The target is 7,8-dihydroneopterin aldolase from Sphingobacteriaceae: MIKVALHEVKFFAYHGFYPEEQILGNQFLVDAEVGFRSESIGDDEIANTVNYEKLHSILADEMKKPRKLLETLVQEMIVKIRSEFRFLETVKVGIKKLNPPLPGEVKYSLVEITWIKEV

The starting design is a 74-residue minibinder: MSLSKAAQEILEIIAALGEEVRRDPSLIPNIEEIMREEIRRYPRENPEAEYLSGAEMRVIRAAIRELLDYAENQ

Predicted complex (target, then binder):
Amino acid sequence: MIKVALHEVKFFAYHGFYPEEQILGNQFLVDAEVGFRSESIGDDEIANTVNYEKLHSILADEMKKPRKLLETLVQEMIVKIRSEFRFLETVKVGIKKLNPPLPGEVKYSLVEITWIKEV
Amino acid sequence: MSLSKAAQEILEIIAALGEEVRRDPSLIPNIEEIMREEIRRYPRENPEAEYLSGAEMRVIRAAIRELLDYAENQ
Repeated sequence: MIKVALHEVKFFAYHGFYPEEQILGNQFLVDAEVGFRSESIGDDEIANTVNYEKLHSILADEMKKPRKLLETLVQEMIVKIRSEFRFLETVKVGIKKLNPPLPGEVKYSLVEITWIKEV
Repeated sequence: MSLSKAAQEILEIIAALGEEVRRDPSLIPNIEEIMREEIRRYPRENPEAEYLSGAEMRVIRAAIRELLDYAENQ
């Protein structure tokens, strides 16, 4: 199984449950990993693999739509990635919110969802 | 703490809005939306503001929360 990924993609966005987060915005790091079968790669064609630029554009487009819950955001990213690359067998998306509004100093919080194709 | 220009200007916006709300309580029902418009506009005009330090972000969020709390208790 082949895995293609973008890691620690940085965004400034207005996702958050609390109004002060929605007003000020926050830094986020997005990880996206997709898995698929190798039988389609023999032709050295970009159509037979995951296009990094298209994967990135999906992440960027969804990050422009403020959400209160990061779980909603991650779920929508997975839906859009699956729709774009229908041959995928796995999709994992994780979003780190840097400097979350918690007591003390917390470097980030993480929400991560994994989709696995049913057998 | 040494605040960046961006952090200082955002804090000044919040302080000015706080003064306005105290002078004109009719702004209270809309203060959250007013803050969204004023504060969100700043990063679009000053891209460097998107790189506020964690410490600066905590100070600014606290100032926003303080104004929101004031408005909610009126």

The site centres on a helical stretch of the target, P19 to L24, where hydrophobic I23 and L24 lie beside acidic E20 and E21. Around it are the target's aromatic F12 and Y14, its strand residues N26 and Q27, and a proline-rich loop beginning at N99. The binder meets this surface with helix 2, helix 3 and the loop between them. All structures and outcomes here are computed predictions, with no measurement behind them. Mutations are always in the binder, and each variant is built on and compared with the incumbent, the best design so far.

L52->M has a neutral predicted effect. This loop position only grazes target L24 with either side chain, so exchanging one medium-sized hydrophobic residue for another changes little. The starting design remains the incumbent.

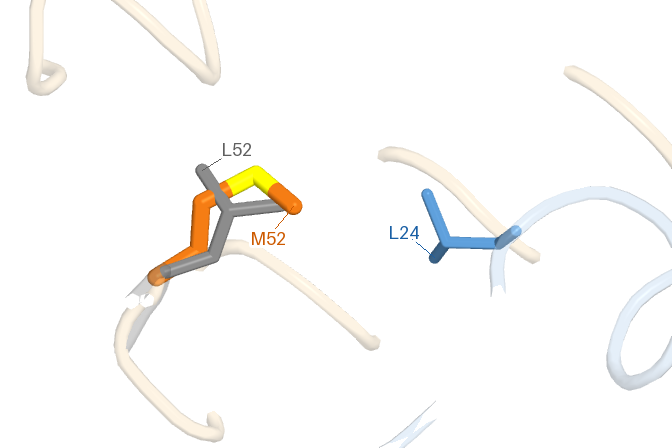
L52->M beside target L24, with the old side chain in gray, the new one in orange and the target in blue. Here and below, any dashes link polar atoms that lie close in one sampled model; the text counts only contacts that most of the models share.

For R36->H/E50->I, the predicted effect is strongly negative. On helix 2, R36 hydrogen-bonds to target Q22, whereas H36 rests against target P19 and I23. In the loop, I50 keeps target F12 and adds L24. The binder shifts, and its M35 and I64 both lose target I23. That loss may outweigh the new contacts, although the two mutations cannot be separated here.

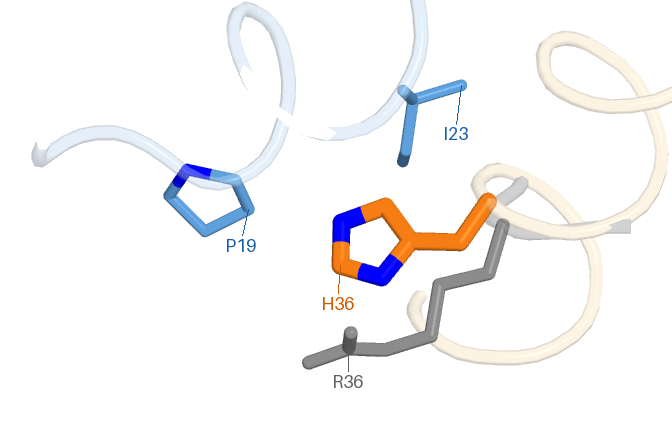
R36->H with target P19 and I23, the old binder superimposed on the new pose.

R40->W is neutral in the prediction. R40, on helix 2, lies against target Y14 and hydrogen-bonds to the Q22 backbone. Tryptophan instead meets target F12 and L24 and bonds to the L24 backbone, while binder R36 takes over the Y14 contact. The exchange appears even and is not kept.

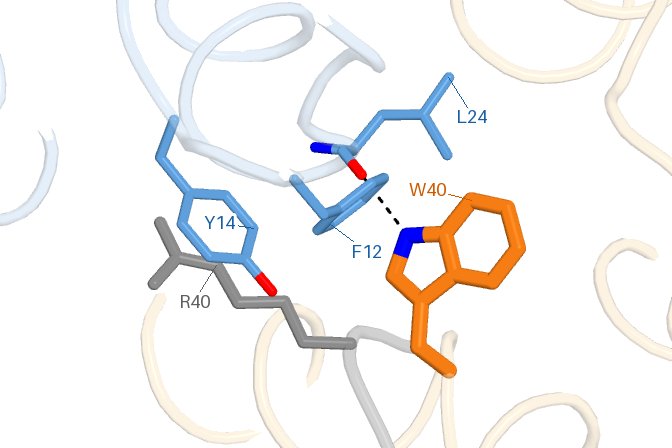
R40->W with target F12, Y14 and L24, the old binder superimposed on the new pose.

R40->I/L68->Y has a large negative predicted effect. Isoleucine cannot supply the side-chain hydrogen bond from R40 to target Q22, and tyrosine adds bulk on helix 3 where L68 only brushes target P19, E20 and I23. The variant cannot be placed reliably on the target, so its contacts offer no explanation.

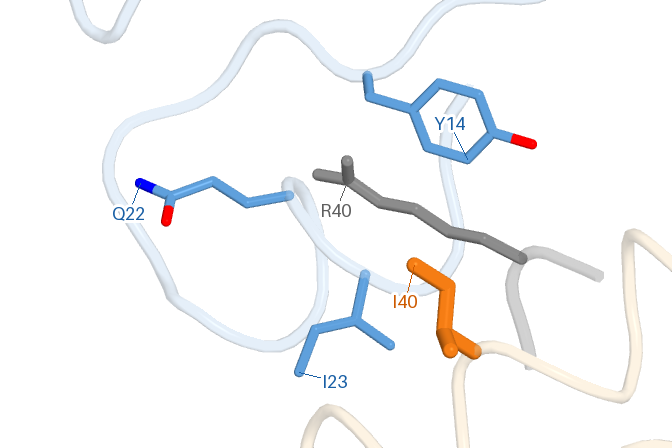
R40->I with target Y14, Q22 and I23.

With R36->Q alone, the predicted effect is strongly negative. Like histidine, glutamine gives up the hydrogen bond to target Q22 and settles against P19 and I23. The binder again moves, pulling its M35 and I64 off target I23 and its R40 off target Y14. This suggests that the reach of arginine helps hold the starting design in position.

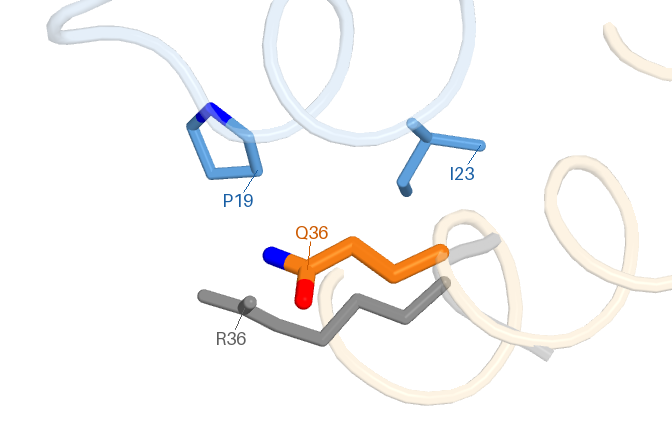
R36->Q with target P19 and I23, the old binder superimposed on the new pose.

The predicted effect of M57->K is positive. On helix 3, methionine simply lies against target L24 and N26. Lysine keeps the L24 contact, adds target N99, and hydrogen-bonds to target N26 and the backbone of L98 and N99. Its hydrocarbon stem probably stands in for methionine while its amino group satisfies nearby oxygen atoms. This variant becomes the incumbent.

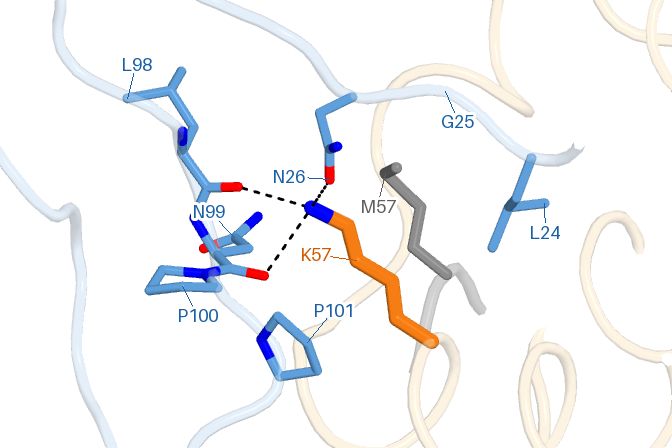
M57->K with target L24, N26, L98, N99 and their neighbours.

I10->V/I64->N gives a strongly negative prediction. In the incumbent, I10 on helix 1 touches target L24, and I64 on helix 3 covers target E20 and I23. No dependable binding arrangement emerges for the variant. Shortening one side chain and making the other polar plausibly erodes the hydrophobic cover over the target helix, but neither change is tested alone.

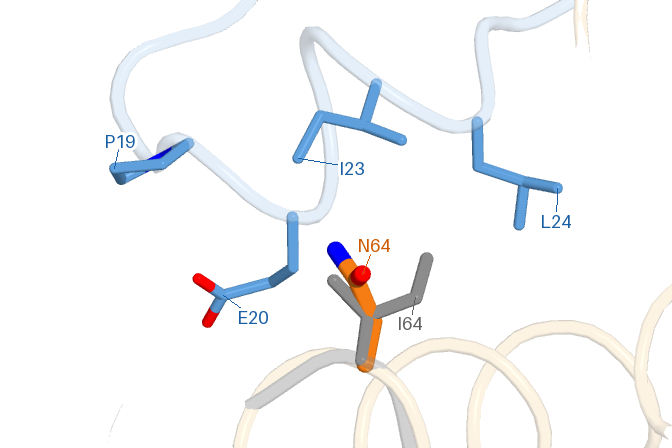
I64->N with target P19, E20, I23 and L24, the variant superimposed on the earlier design's pose.

For Y51->L/K57->L/R61->K, the predicted effect is negative by a wide margin. Loop position 51 loses target Q27, and L57 retains target L24 but none of the lysine's hydrogen bonds. On helix 3, K61 trades the arginine's salt bridge with target E21 for bonds to N26 and the G25 backbone. Losing the polar tip of K57 is a likely contributor, though the other mutations may share the cost.

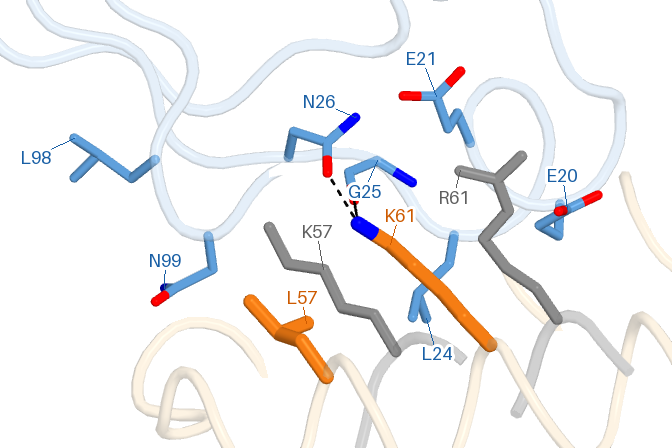
R61->K and K57->L with target E20, E21, L24, G25, N26, L98 and N99.

I39->L/I64->Y is predicted to have a strongly negative effect. I39 on helix 2 sits against target L24, while L39 only skims I23 and L24. Y64 keeps target E20 and I23 and adds P19, yet binder M35 loses target I23 and binder R40 loses target Y14 and Q22. Side-chain shape seems to matter here as well as hydrophobicity.

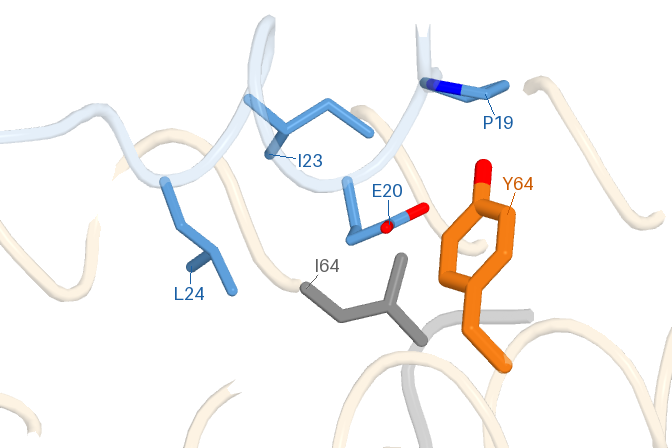
I64->Y with target P19, E20, I23 and L24.

R40->Y/R58->P leaves the prediction essentially unchanged. Position 40 moves from target Y14 and Q22 to F12, and binder R36 picks up Y14. On helix 3, P58 still touches target P101 but lacks the arginine's hydrogen bond to the L102 backbone. A new backbone bond between binder Y51 and target Q27 may help offset the losses. The incumbent stays.

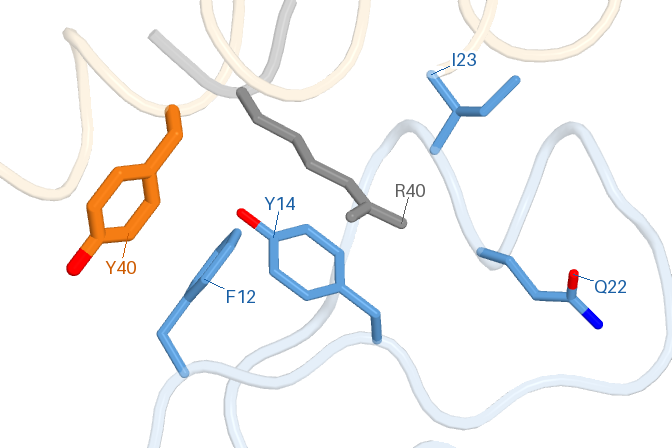
R40->Y with target F12, Y14, Q22 and I23.

The combination R40->P/E50->F/R61->L has a neutral predicted effect. P40 makes no lasting target contact, while F50 reaches target F12 where glutamate only grazed Q27. L61 gives up the salt bridge to target E21 and lies against E20, L24 and P101. Gains and losses may cancel, and the variant is not carried forward.

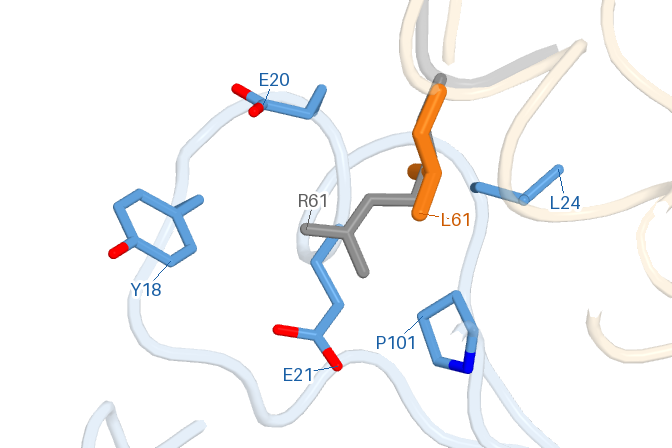
R61->L with target Y18, E20, E21, L24 and P101.

For K57->Q, the predicted effect is negative. Glutamine preserves the contact with target L24 and the bond to the N99 backbone, but loses the bonds to N26 and the L98 backbone. Polarity alone therefore seems insufficient: the longer, positively charged lysine appears better suited to this cluster of acceptors.

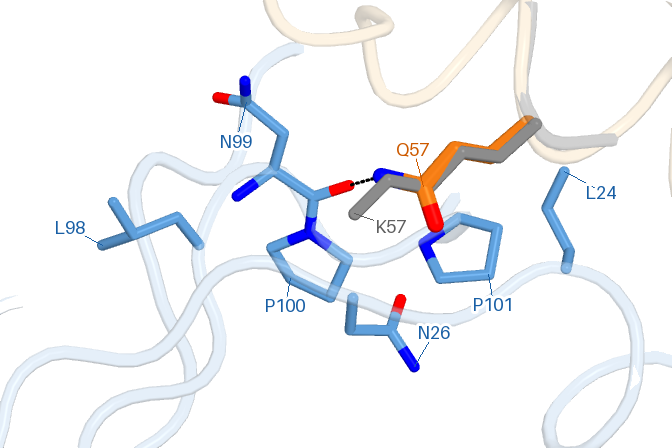
K57->Q with target L24, N26 and L98 to P101.

M35->F/R36->E/I64->Y has a negative predicted effect. Both helix 2 positions still touch target I23, but Y64 keeps only target E20. Binder R40 loses its bond to target Q22, and binder L52 loses target L24 and N99. Tyrosine at 64 again accompanies a decline, although its own share remains unresolved.

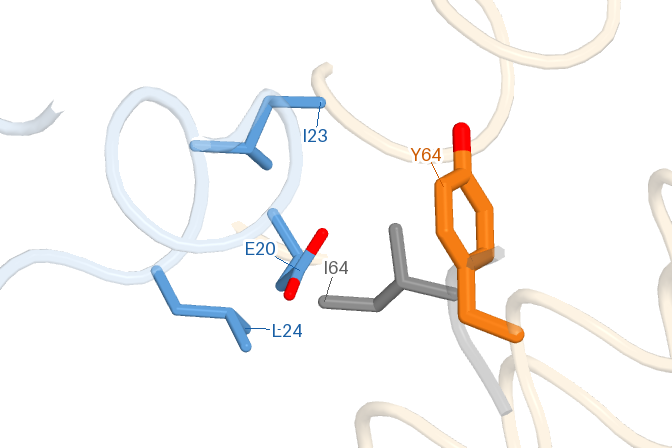
I64->Y with target E20, I23 and L24.

With E9->D/P43->R/E50->H, the predicted effect is positive. P43 on helix 2 has no consistent target contact, whereas R43 lies against target F12 and hydrogen-bonds to the L24 backbone. H50 also meets target F12, and both new side chains have flat groups suited to an aromatic ring. These gains apparently outweigh contacts lost by binder R36, I39 and R40. Position 9 makes no steady contact before or after, but no mutation is isolated, and all three enter the new incumbent.

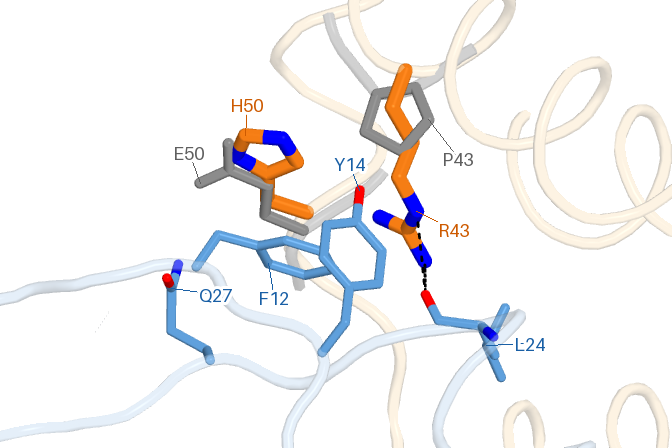
P43->R and E50->H with target F12, Y14, L24 and Q27.

Y51->N/R61->L yields a positive predicted effect. Y51 only brushes target K10 and Q27, while the smaller asparagine hydrogen-bonds to Q27. L61 keeps target E20 and P101 and exchanges E21 for L24, a natural partner for leucine. Binder I39 also regains target L24. Because R61->L appeared earlier in a neutral combination, the benefit may depend on N51 or on the changed surroundings. Both mutations are carried forward.

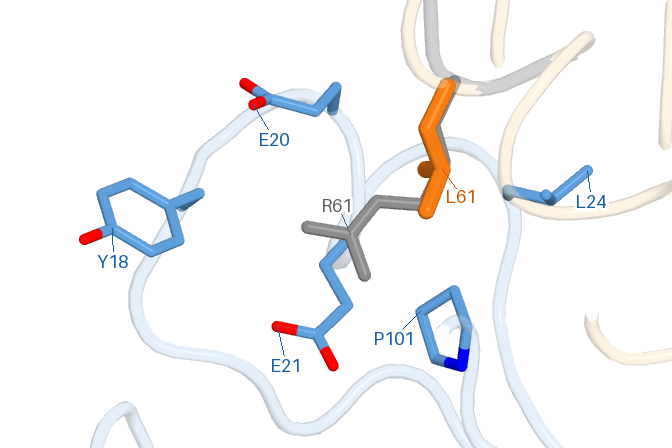
R61->L with target Y18, E20, E21, L24 and P101.

The predicted effect of R36->K/L61->P is negative. Position 36 makes only glancing contact with target Q22 and I23 as either residue. P61 loses target P101, and binder I39 and K57 both come off target L24. Proline lacks a backbone NH and may distort helix 3, though a cost from K36 cannot be excluded.

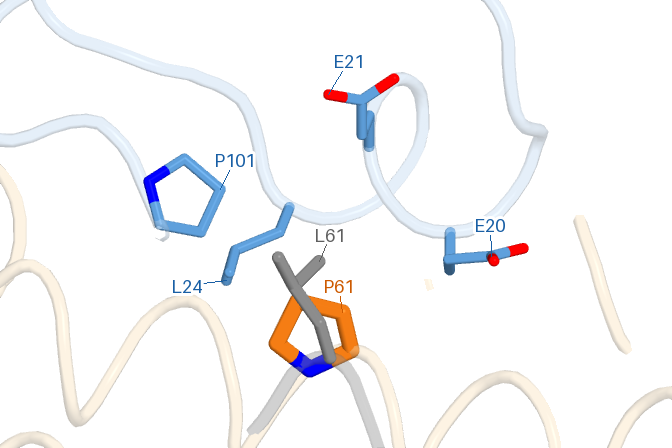
L61->P with target E20, E21, L24 and P101.

E32->K makes no appreciable difference to the prediction. Both side chains rest on target I23 from helix 2, and binder R36 gains target Y14. Tolerance of a charge reversal suggests that this contact relies on the hydrocarbon part of the side chain. The incumbent keeps E32.

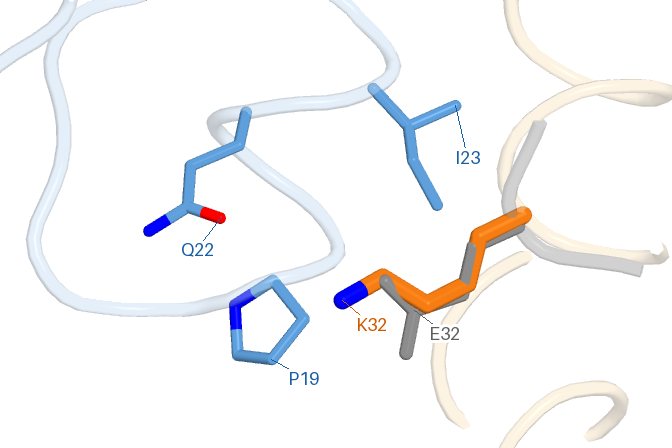
E32->K with target P19, Q22 and I23.

For R40->T/R58->Q, the predicted effect is neutral. Threonine retains a hydrogen bond to target Y14, and binder R36 takes over the packing against that ring. Q58 stays on target P101 but loses both the packing and the backbone bond with L102. Neither arginine seems essential here, and the incumbent stands.

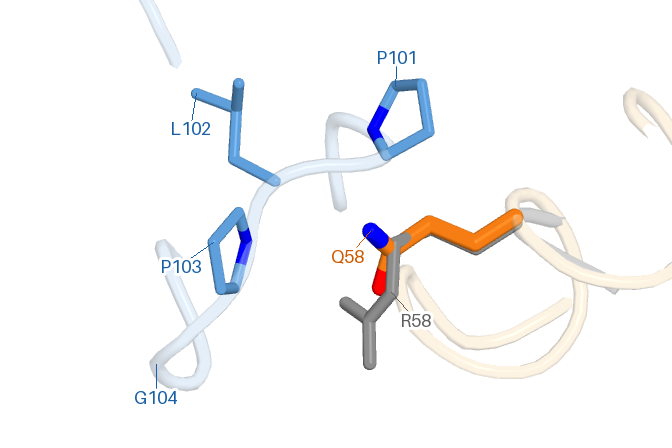
R58->Q with target P101, L102, P103 and G104.

The best design overall carries E9->D/P43->R/E50->H/Y51->N/M57->K/R61->L. It is predicted to be far better than the starting design, and its interface is modelled with confidence.

Its sequence is: MSLSKAAQDILEIIAALGEEVRRDPSLIPNIEEIMREEIRRYRRENPEAHNLSGAEKRVILAAIRELLDYAENQ

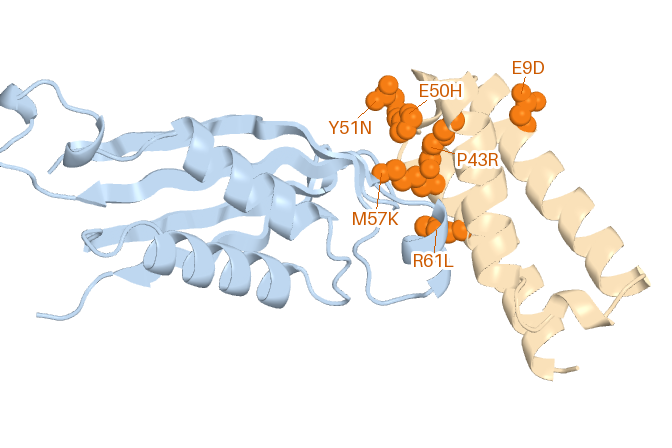
The final complex, with the target in pale blue, the binder in pale orange and the side chains that differ from the start as orange spheres.

The predictions favor a binder that covers target I23 and L24 with closely fitting aliphatic side chains: M35 and I64 against the former, and I39, L52, I60 and L61 against the latter. Beside that patch, the clearest preference is for lysine at binder position 57, which links target N26 to the backbone of L98 and N99 and outperforms both methionine and glutamine in single substitutions. At the rim, the favored design sets R43 and H50 against target F12 and N51 against target Q27, although support for these comes only from combined mutations. Binder R65 supplies a salt bridge to target E20.

Binder positions 32, 40 and 58 accept quite different side chains, and 52 accepts methionine. Arginine is the safest choice at 36, since every variant replacing it fares worse, though only glutamine is tested alone. The predictions also argue against removing the amino group at 57 and, less certainly because other mutations accompany them, against asparagine or tyrosine at 64, tyrosine at 68 and proline at 61. New peripheral contacts do not appear to make up for pulling the binder's hydrophobic side chains off target I23.